# Fitting an antibody to a DUF3572 protein

An arginine stands on a helix of the DUF3572 domain-containing protein from Kiloniellaceae, its positive charge beside a patch of nonpolar side chains. This is the site our antibody Fv faces. All structures and binding outcomes here are computed predictions, and none has been measured in an experiment.

The target: MISEKEQAEQLAASALSWIAQDPDRLGRFLAICGVGPAEIRERVGDPAFMGGILDFLLAHEPDLIEFAEWAGVEPSFPMQIRPALPGGEDYHYS

The starting antibody: VH: EVQLVQSGAELKKPGESLKISCKASGYDLFFDTVVWVRQMPGEGLEWMGSILFLLSSTRYSLSFEGRVTFSVDKSTTTAYLQWSSLKVSDSAIYYCARLKKLSRREIWWDPWGQGTLVTVSS VL: DIVMTQSPSSLSASVGDRVTITCRASQSITNVVNWYQQKPGKAPKVLIYAVDKLESGIPSRFSGSGSGSHFTLTISSLQPEDFATYYCQEIDDNGVATFGQGTKVEIK

Modelled complex:
Amino acid sequence: MISEKEQAEQLAASALSWIAQDPDRLGRFLAICGVGPAEIRERVGDPAFMGGILDFLLAHEPDLIEFAEWAGVEPSFPMQIRPALPGGEDYHYS
Amino acid sequence: EVQLVQSGAELKKPGESLKISCKASGYDLFFDTVVWVRQMPGEGLEWMGSILFLLSSTRYSLSFEGRVTFSVDKSTTTAYLQWSSLKVSDSAIYYCARLKKLSRREIWWDPWGQGTLVTVSS
Amino acid sequence: DIVMTQSPSSLSASVGDRVTITCRASQSITNVVNWYQQKPGKAPKVLIYAVDKLESGIPSRFSGSGSGSHFTLTISSLQPEDFATYYCQEIDDNGVATFGQGTKVEIK
Repeated sequence: MISEKEQAEQLAASALSWIAQDPDRLGRFLAICGVGPAEIRERVGDPAFMGGILDFLLAHEPDLIEFAEWAGVEPSFPMQIRPALPGGEDYHYS
Repeated sequence: EVQLVQSGAELKKPGESLKISCKASGYDLFFDTVVWVRQMPGEGLEWMGSILFLLSSTRYSLSFEGRVTFSVDKSTTTAYLQWSSLKVSDSAIYYCARLKKLSRREIWWDPWGQGTLVTVSS
Repeated sequence: DIVMTQSPSSLSASVGDRVTITCRASQSITNVVNWYQQKPGKAPKVLIYAVDKLESGIPSRFSGSGSGSHFTLTISSLQPEDFATYYCQEIDDNGVATFGQGTKVEIK
């Protein structure tokens, strides 16, 4: 049994792996997040950075839908779990 | 092309610890999942589990949970399989492989390492 | 866990023969089914992934098919280099992998 924080971290790691498989996705991620490739290696253990990976998905619905299909999760799941990581306290939908 | 290189053959005694390694040649596994497979002498392939480098996230087969430990060194992008106390029944060839995933239904393991022969005898 | 049962456990065949190996899952599965070839003293090598997709560099005499709980690997015309052990593999939605017990293909 794993916590919601652990679930969110695992989802974000899966998302980062998916982003890294496609040079165009990776390039957009780096540009939007303002990080270089070396910074990814240093930041991966930081929960706030992991939340930022989910934010990248949540900001662009086509990416979110494609990732959800690839990962085998509901498209709503990234938003549902986002609050478990820093900076996600205001994610709420009706 | 990508090759996984494993550490060399080991001759050990029961009760000793052991850590074997798996590293890609000319490729960086940092974003990948590595799987571990046991093949006992004259027998088939057994999935032992997997590890995702990014978070050191592990999944163990029920048969191996508590019996082995997977780990990674993110600075050298090397995966490890280790035992705290070897048994004669651990004598086998151990393979690592890279998990490749193109979609939800297109998941396979390629490439495989060359295997590490572990012999445990008194 | 899902059990993957291969048949036959071994077979003898001549060069040029058509060989079919079957793999049966203990329950209906989601079609993440792969086939690997292993020669003595060598690591396994993937031939077919996702039931029926041929891996790059693998000869077209290898093909895969199936759905539900029944899957096959076919070698249309057996070559000398095809004498090996073949394994099916299933991967479930949780990432748990199961191999069949293997089928040894020998020279007749």

Antibody residues carry H: for the heavy chain or L: for the light chain, and target residues have no prefix. Numbering runs sequentially along each chain.

At the start, H:D28 in the CDR-H1 loop forms a salt bridge with that arginine, R41. H:F30 lies against R41 and V44, and H:F31 against L16, A20 and I40. CDR-H2 sets two leucines near A13, while CDR-H3 reaches W70 and G72. Each mutant is made from, and compared with, the best design so far, called the template.

## 1. What does L to N at position H:54 do?

The mutant ranks worse. In CDR-H2, the leucine touches A13, L16 and V44, whereas asparagine keeps only V44. The two are similar in size, so the likely trouble is a polar amide facing a surface with little to hydrogen-bond to.

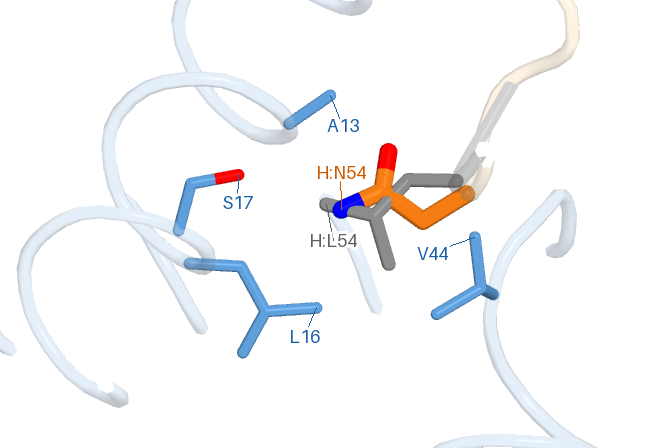
L to N at H:54 beside A13, L16, S17 and V44, with the old side chain gray, the new one orange and target residues blue. Throughout, dashed lines are the polar contacts of just the one model drawn; the text goes by what most predictions agree on, which may be fewer bonds.

## 2. How do F to I at H:31, L to S at H:54 and R to S at H:104 fare?

They are predicted to bind far worse. H:I31 keeps L16 but loses A20, I40 and a backbone hydrogen bond to S17, and H:S54 holds only V44. New hydrogen bonds join H:S104 in CDR-H3 to the W70 backbone and framework H:K74 to the V44 backbone. Lost nonpolar contact probably outweighs these, though no single substitution can be blamed.

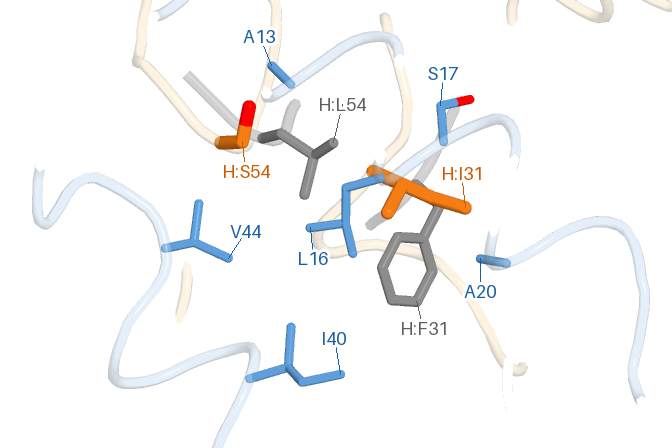
F to I at H:31 and L to S at H:54, with A13, L16, S17, A20, I40 and V44.

## 3. What about D to S at H:28, L to G at H:55 and L to I at H:102?

This set is expected to hurt. Serine gives up the salt bridge to R41, and glycine, lacking a side chain, leaves A13. Either residue at H:102, in CDR-H3, merely grazes W70. H:L52 picks up A13 and H:T77 hydrogen-bonds to R41, apparently without making up the losses.

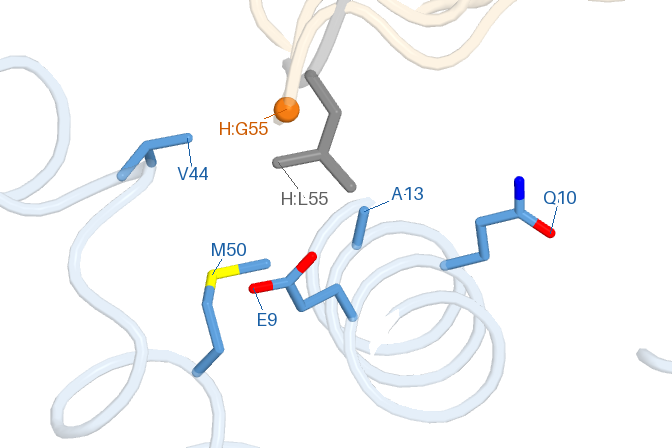
L to G at H:55, with E9, Q10, A13, V44 and M50.

## 4. What happens with L to I at position H:54?

It ranks better and becomes the template. Isoleucine retains A13, L16 and V44 and adds S17. It is about as greasy as leucine but branches closer to the backbone, a shape that seems to suit this helix face.

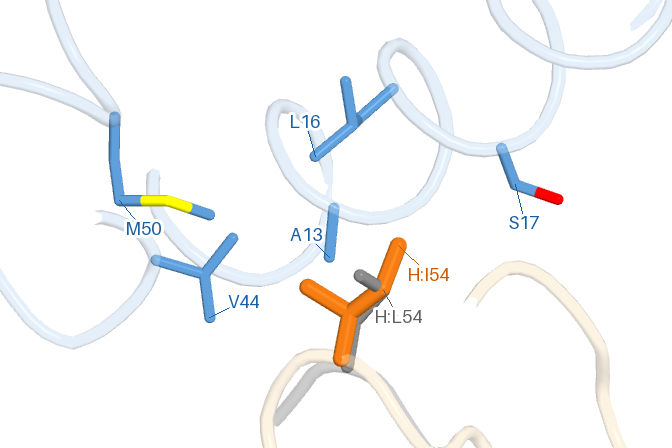
L to I at H:54, with A13, L16, S17, V44 and M50.

## 5. How does S to D at position H:103 compare?

The mutant is predicted to bind worse. This CDR-H3 position only brushes W70 before and after, so the contacts do not explain the result. An added negative charge near the target's E69 is one possible cause.

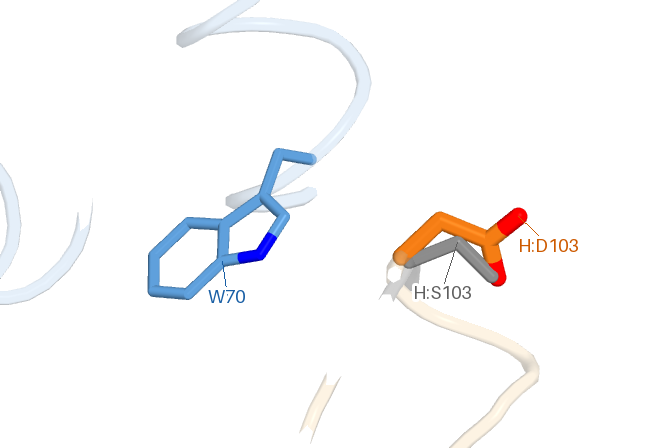
S to D at H:103, beside W70.

## 6. What comes of F to V at H:31 with L to F at H:55?

The pair ranks far worse. The small valine touches S17 and A20 but loses L16, I40 and the hydrogen bond. At H:55, where the template's leucine meets E9, A13 and M50, phenylalanine trades E9 for V44.

Neighbors change too. H:D28 swaps its salt bridge for a backbone hydrogen bond to R41, H:F30 leaves R41 and V44, and H:L29 and H:I54 pick up I40 and R41, respectively. Moving bulk between the loops appears to upset their joint fit.

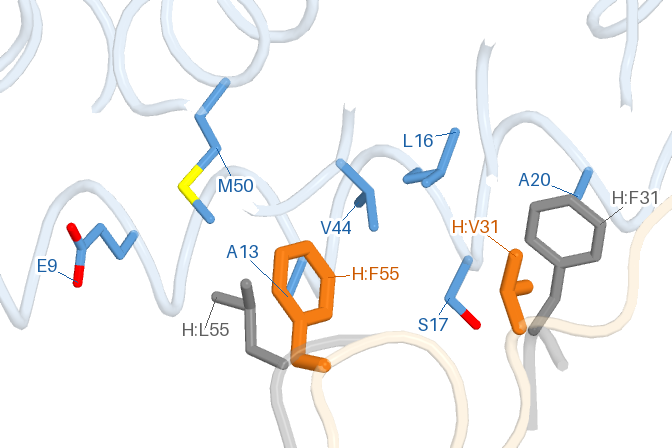
L to F at H:55 and F to V at H:31, with A13, L16, S17, A20, V44 and M50.

## 7. What does D to W at position H:28 do?

It is expected to hurt badly. The salt bridge to R41 disappears, and the tryptophan rests against the target's L26. H:L55 gains Q10 and the H:K74 backbone bonds to R41, but H:I54 comes away from L16 and V44. A large neutral ring here seems to shift the antibody out of its seat.

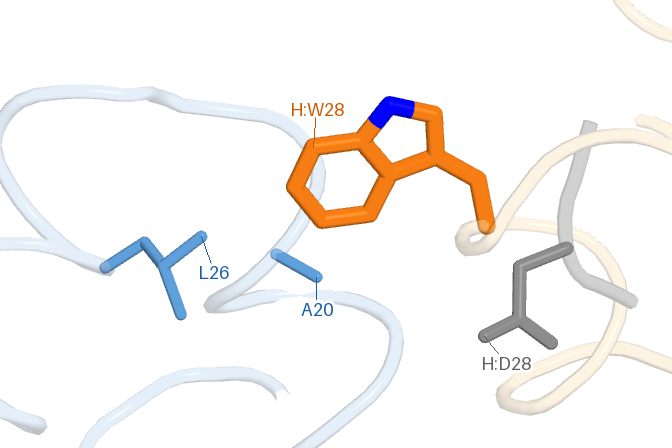
D to W at H:28 near A20 and L26, with the old binder laid onto the new pose.

## 8. How do L to F at H:52 and E to Q at L:55 fare?

Together they are predicted to bind better, and both enter the template. In CDR-H2, phenylalanine extends the leucine's contact with A13 to S17, while H:L55 moves from E9 to Q10. A flat ring can plausibly lie close over such small side chains as alanine and serine. Position L:55, in CDR-L2, has no lasting target contact in either form, so H:52 is the likelier cause, although it is not tested alone.

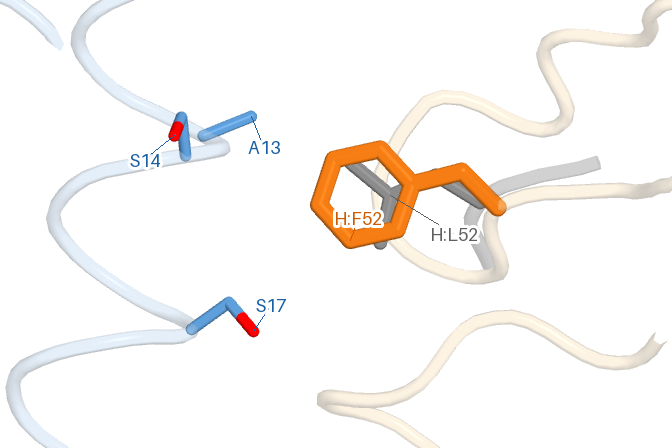
L to F at H:52, with A13, S14 and S17.

## 9. What about F to P at H:30, F to R at H:31 and S to P at H:103?

This mutant ranks far worse, and its placement is too uncertain to read contacts from. It removes the rings that covered R41, V44, L16, A20 and I40. A charge aimed at a nonpolar patch, or prolines constraining two loops, could also contribute.

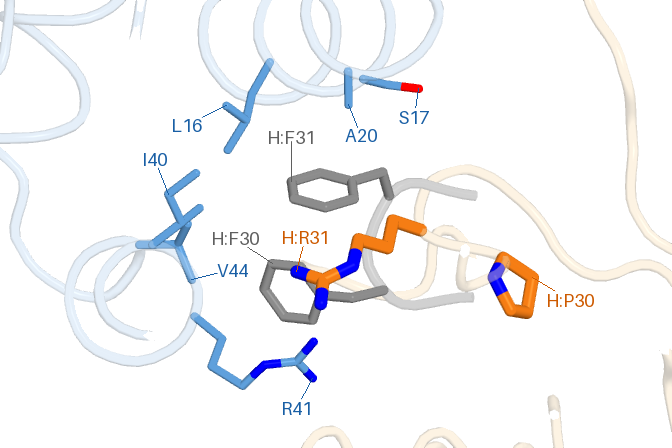
F to R at H:31 and F to P at H:30, laid onto the template's pose beside L16, A20, I40, R41 and V44.

## 10. What happens with D to K at position H:28?

Predicted binding is far worse. Where aspartate paired with R41, lysine brings another positive charge close to it. Attraction presumably turns into repulsion, and the earlier serine and tryptophan mutants also fit a preference for an acid here.

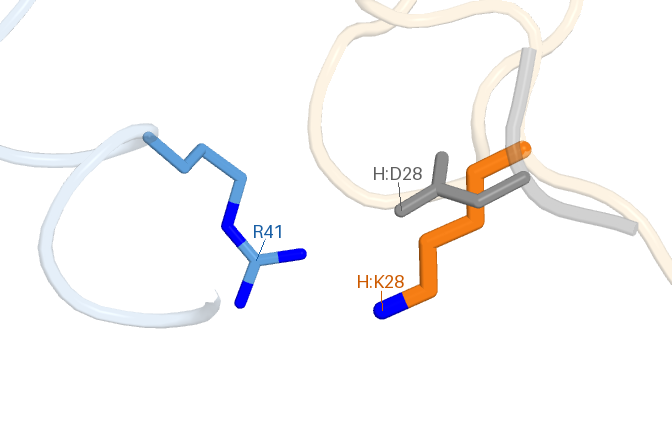
D to K at H:28, beside R41.

## 11. How does R to W at position H:104 compare?

It ranks about the same, so the template keeps arginine. Tryptophan preserves the G72 contact, reaches E69 and makes a backbone-to-backbone hydrogen bond with W70. These gains may be offset by giving up a positive charge near an acidic stretch of the target.

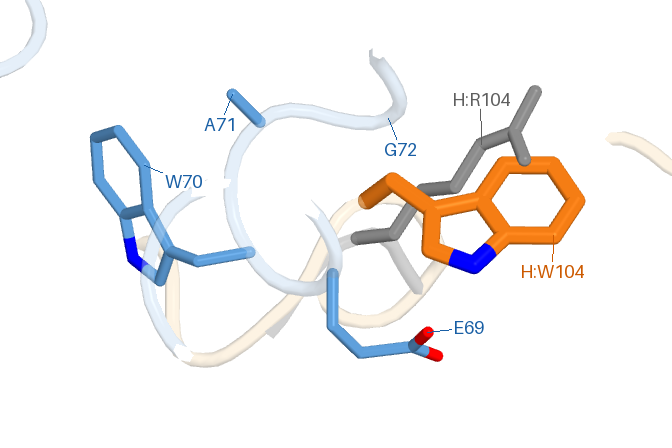
R to W at H:104, with E69, W70, A71 and G72.

## 12. What comes of F to V at H:52 with L to F at H:102?

The combination is expected to hurt greatly. Valine loses the ring's hold on A13 and S17, while H:102 still only skims W70 and H:L55 regains E9. The shortened side chain at H:52 is the more obvious suspect, though the two effects cannot be separated.

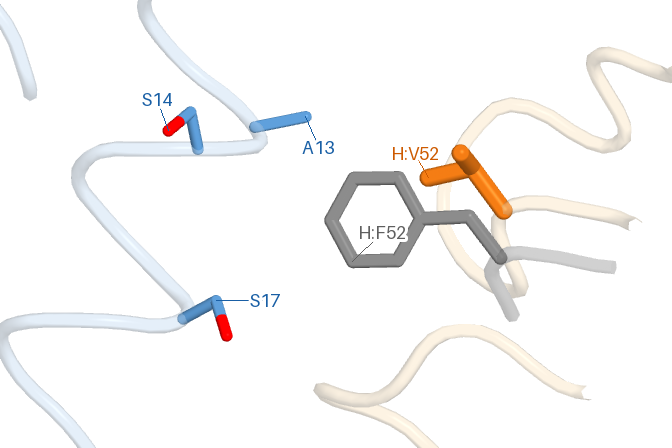
F to V at H:52, with A13, S14 and S17.

## 13. What do F to Y at H:31 and D to Y at H:32 do?

Predicted binding is essentially unchanged, and the template stays. H:Y31 reproduces phenylalanine's contacts with L16, A20 and I40 and its backbone bond to S17, suggesting that either ring serves. Next door in CDR-H1, H:Y32 reaches Q21 where aspartate had no stable partner, with no net benefit for the pair.

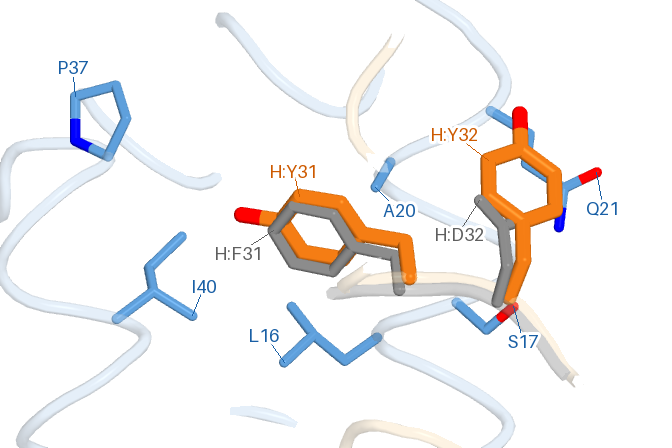
F to Y at H:31 and D to Y at H:32, with L16, S17, A20, Q21, P37 and I40.

## 14. How do F to Y at H:31, F to V at H:53 and S to M at H:103 fare?

The mutant ranks better, and all three substitutions are carried forward. Tyrosine again preserves the contacts at H:31, and neither residue at H:53, in CDR-H2, consistently touches the target. The long methionine lies against E69, where serine only grazed W70. That contact may help, as may an indirect effect of valine on loop shape, but the credit cannot be assigned.

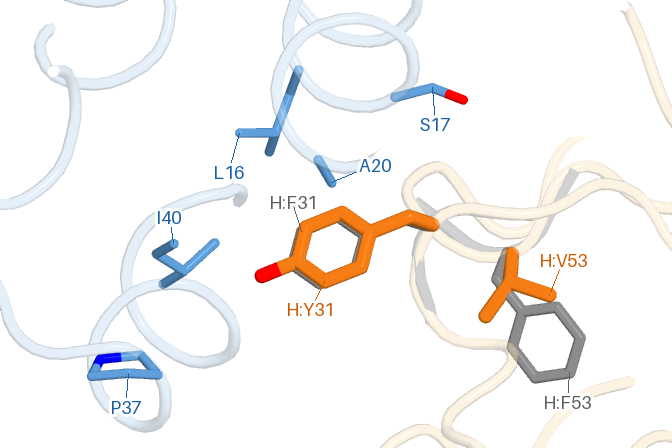
F to Y at H:31 and F to V at H:53, with L16, S17, A20, P37 and I40.

## 15. What about F to L at position H:30?

It is predicted to bind worse. Leucine stays on R41 but loses V44, while H:F52 gains S14. The larger ring probably spans R41 and V44 more easily, and aromatic faces often pair well with arginine.

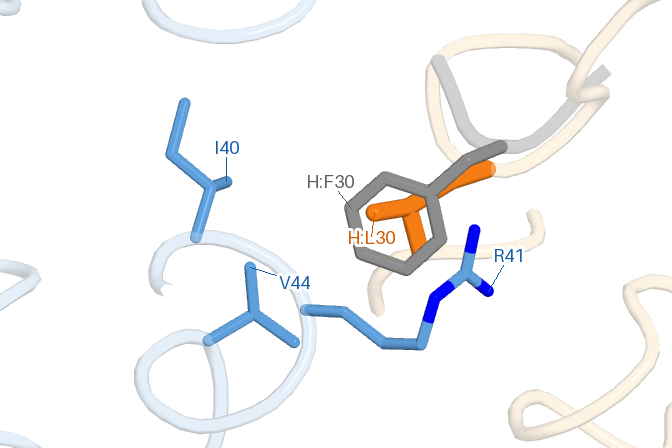
F to L at H:30, with I40, R41 and V44.

## 16. What happens with L to I at position H:102?

The ranking hardly moves, and leucine stays. Both isomers make only glancing contact with W70, so their branching probably matters little here.

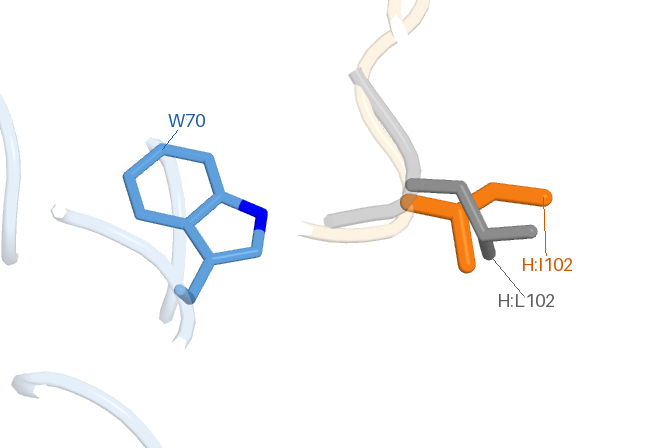
L to I at H:102, beside W70.

## 17. What comes of Y to F at H:31, F to W at H:52 and K to Q at H:100?

They rank far worse. Contacts at H:31 are unchanged. H:W52 keeps A13 but trades S17 for Q10 and S14, and H:I54 loses S17 too. Tryptophan may be too large to sit as phenylalanine does. Position H:100 in CDR-H3 has no persistent target contact either way, though losing its charge could matter indirectly.

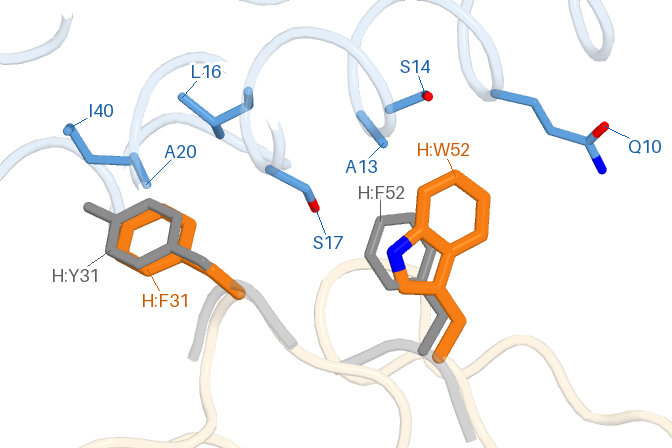
Y to F at H:31 and F to W at H:52, with Q10, A13, S14, L16, S17, A20 and I40.

## What does this target want from a binder?

The best design is mutant 14, which ranks far better than the start and has a confidently predicted interface. It carries H:Y31, H:F52, H:V53, H:I54, H:M103 and L:Q55.

Its sequence: VH: EVQLVQSGAELKKPGESLKISCKASGYDLFYDTVVWVRQMPGEGLEWMGSIFVILSSTRYSLSFEGRVTFSVDKSTTTAYLQWSSLKVSDSAIYYCARLKKLMRREIWWDPWGQGTLVTVSS VL: DIVMTQSPSSLSASVGDRVTITCRASQSITNVVNWYQQKPGKAPKVLIYAVDKLQSGIPSRFSGSGSGSHFTLTISSLQPEDFATYYCQEIDDNGVATFGQGTKVEIK

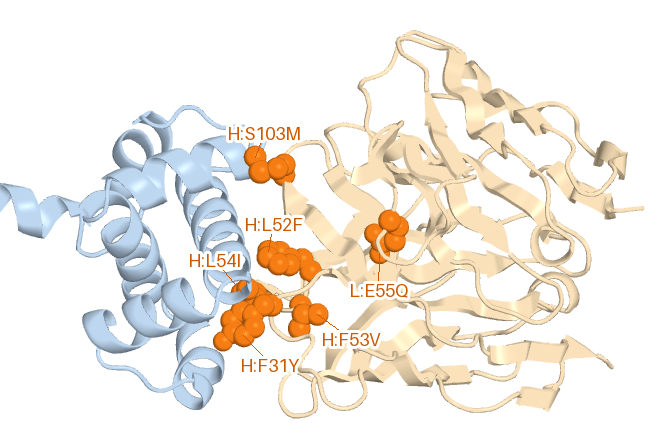
The whole final complex, with the target pale blue, the binder pale orange and side chains that differ from the start as orange spheres.

The predictions favor a closely fitted nonpolar surface with a charge pair beside it, all supplied by the heavy chain. R41 is best met by aspartate at H:28 and by phenylalanine at H:30, which also covers V44. The patch of L16, A20 and I40 takes phenylalanine or tyrosine at H:31. Along A13 and S17, the preferred arrangement is isoleucine at H:54 and phenylalanine at H:52, with leucine at H:55 alongside.

CDR-H3 meets E69, W70 and G72 through H:M103, H:K101 and H:R104, respectively. It tolerates isoleucine at H:102 and tryptophan at H:104, though extra contact there does not bring a better ranking.

The predictions argue against a positive or bulky residue at H:28, a smaller one at H:30, a polar one at H:54 and an acid at H:103. Losing the ring at H:31, or a large change of size at H:52 or H:55, also looks unfavorable, though that evidence comes only from combined substitutions.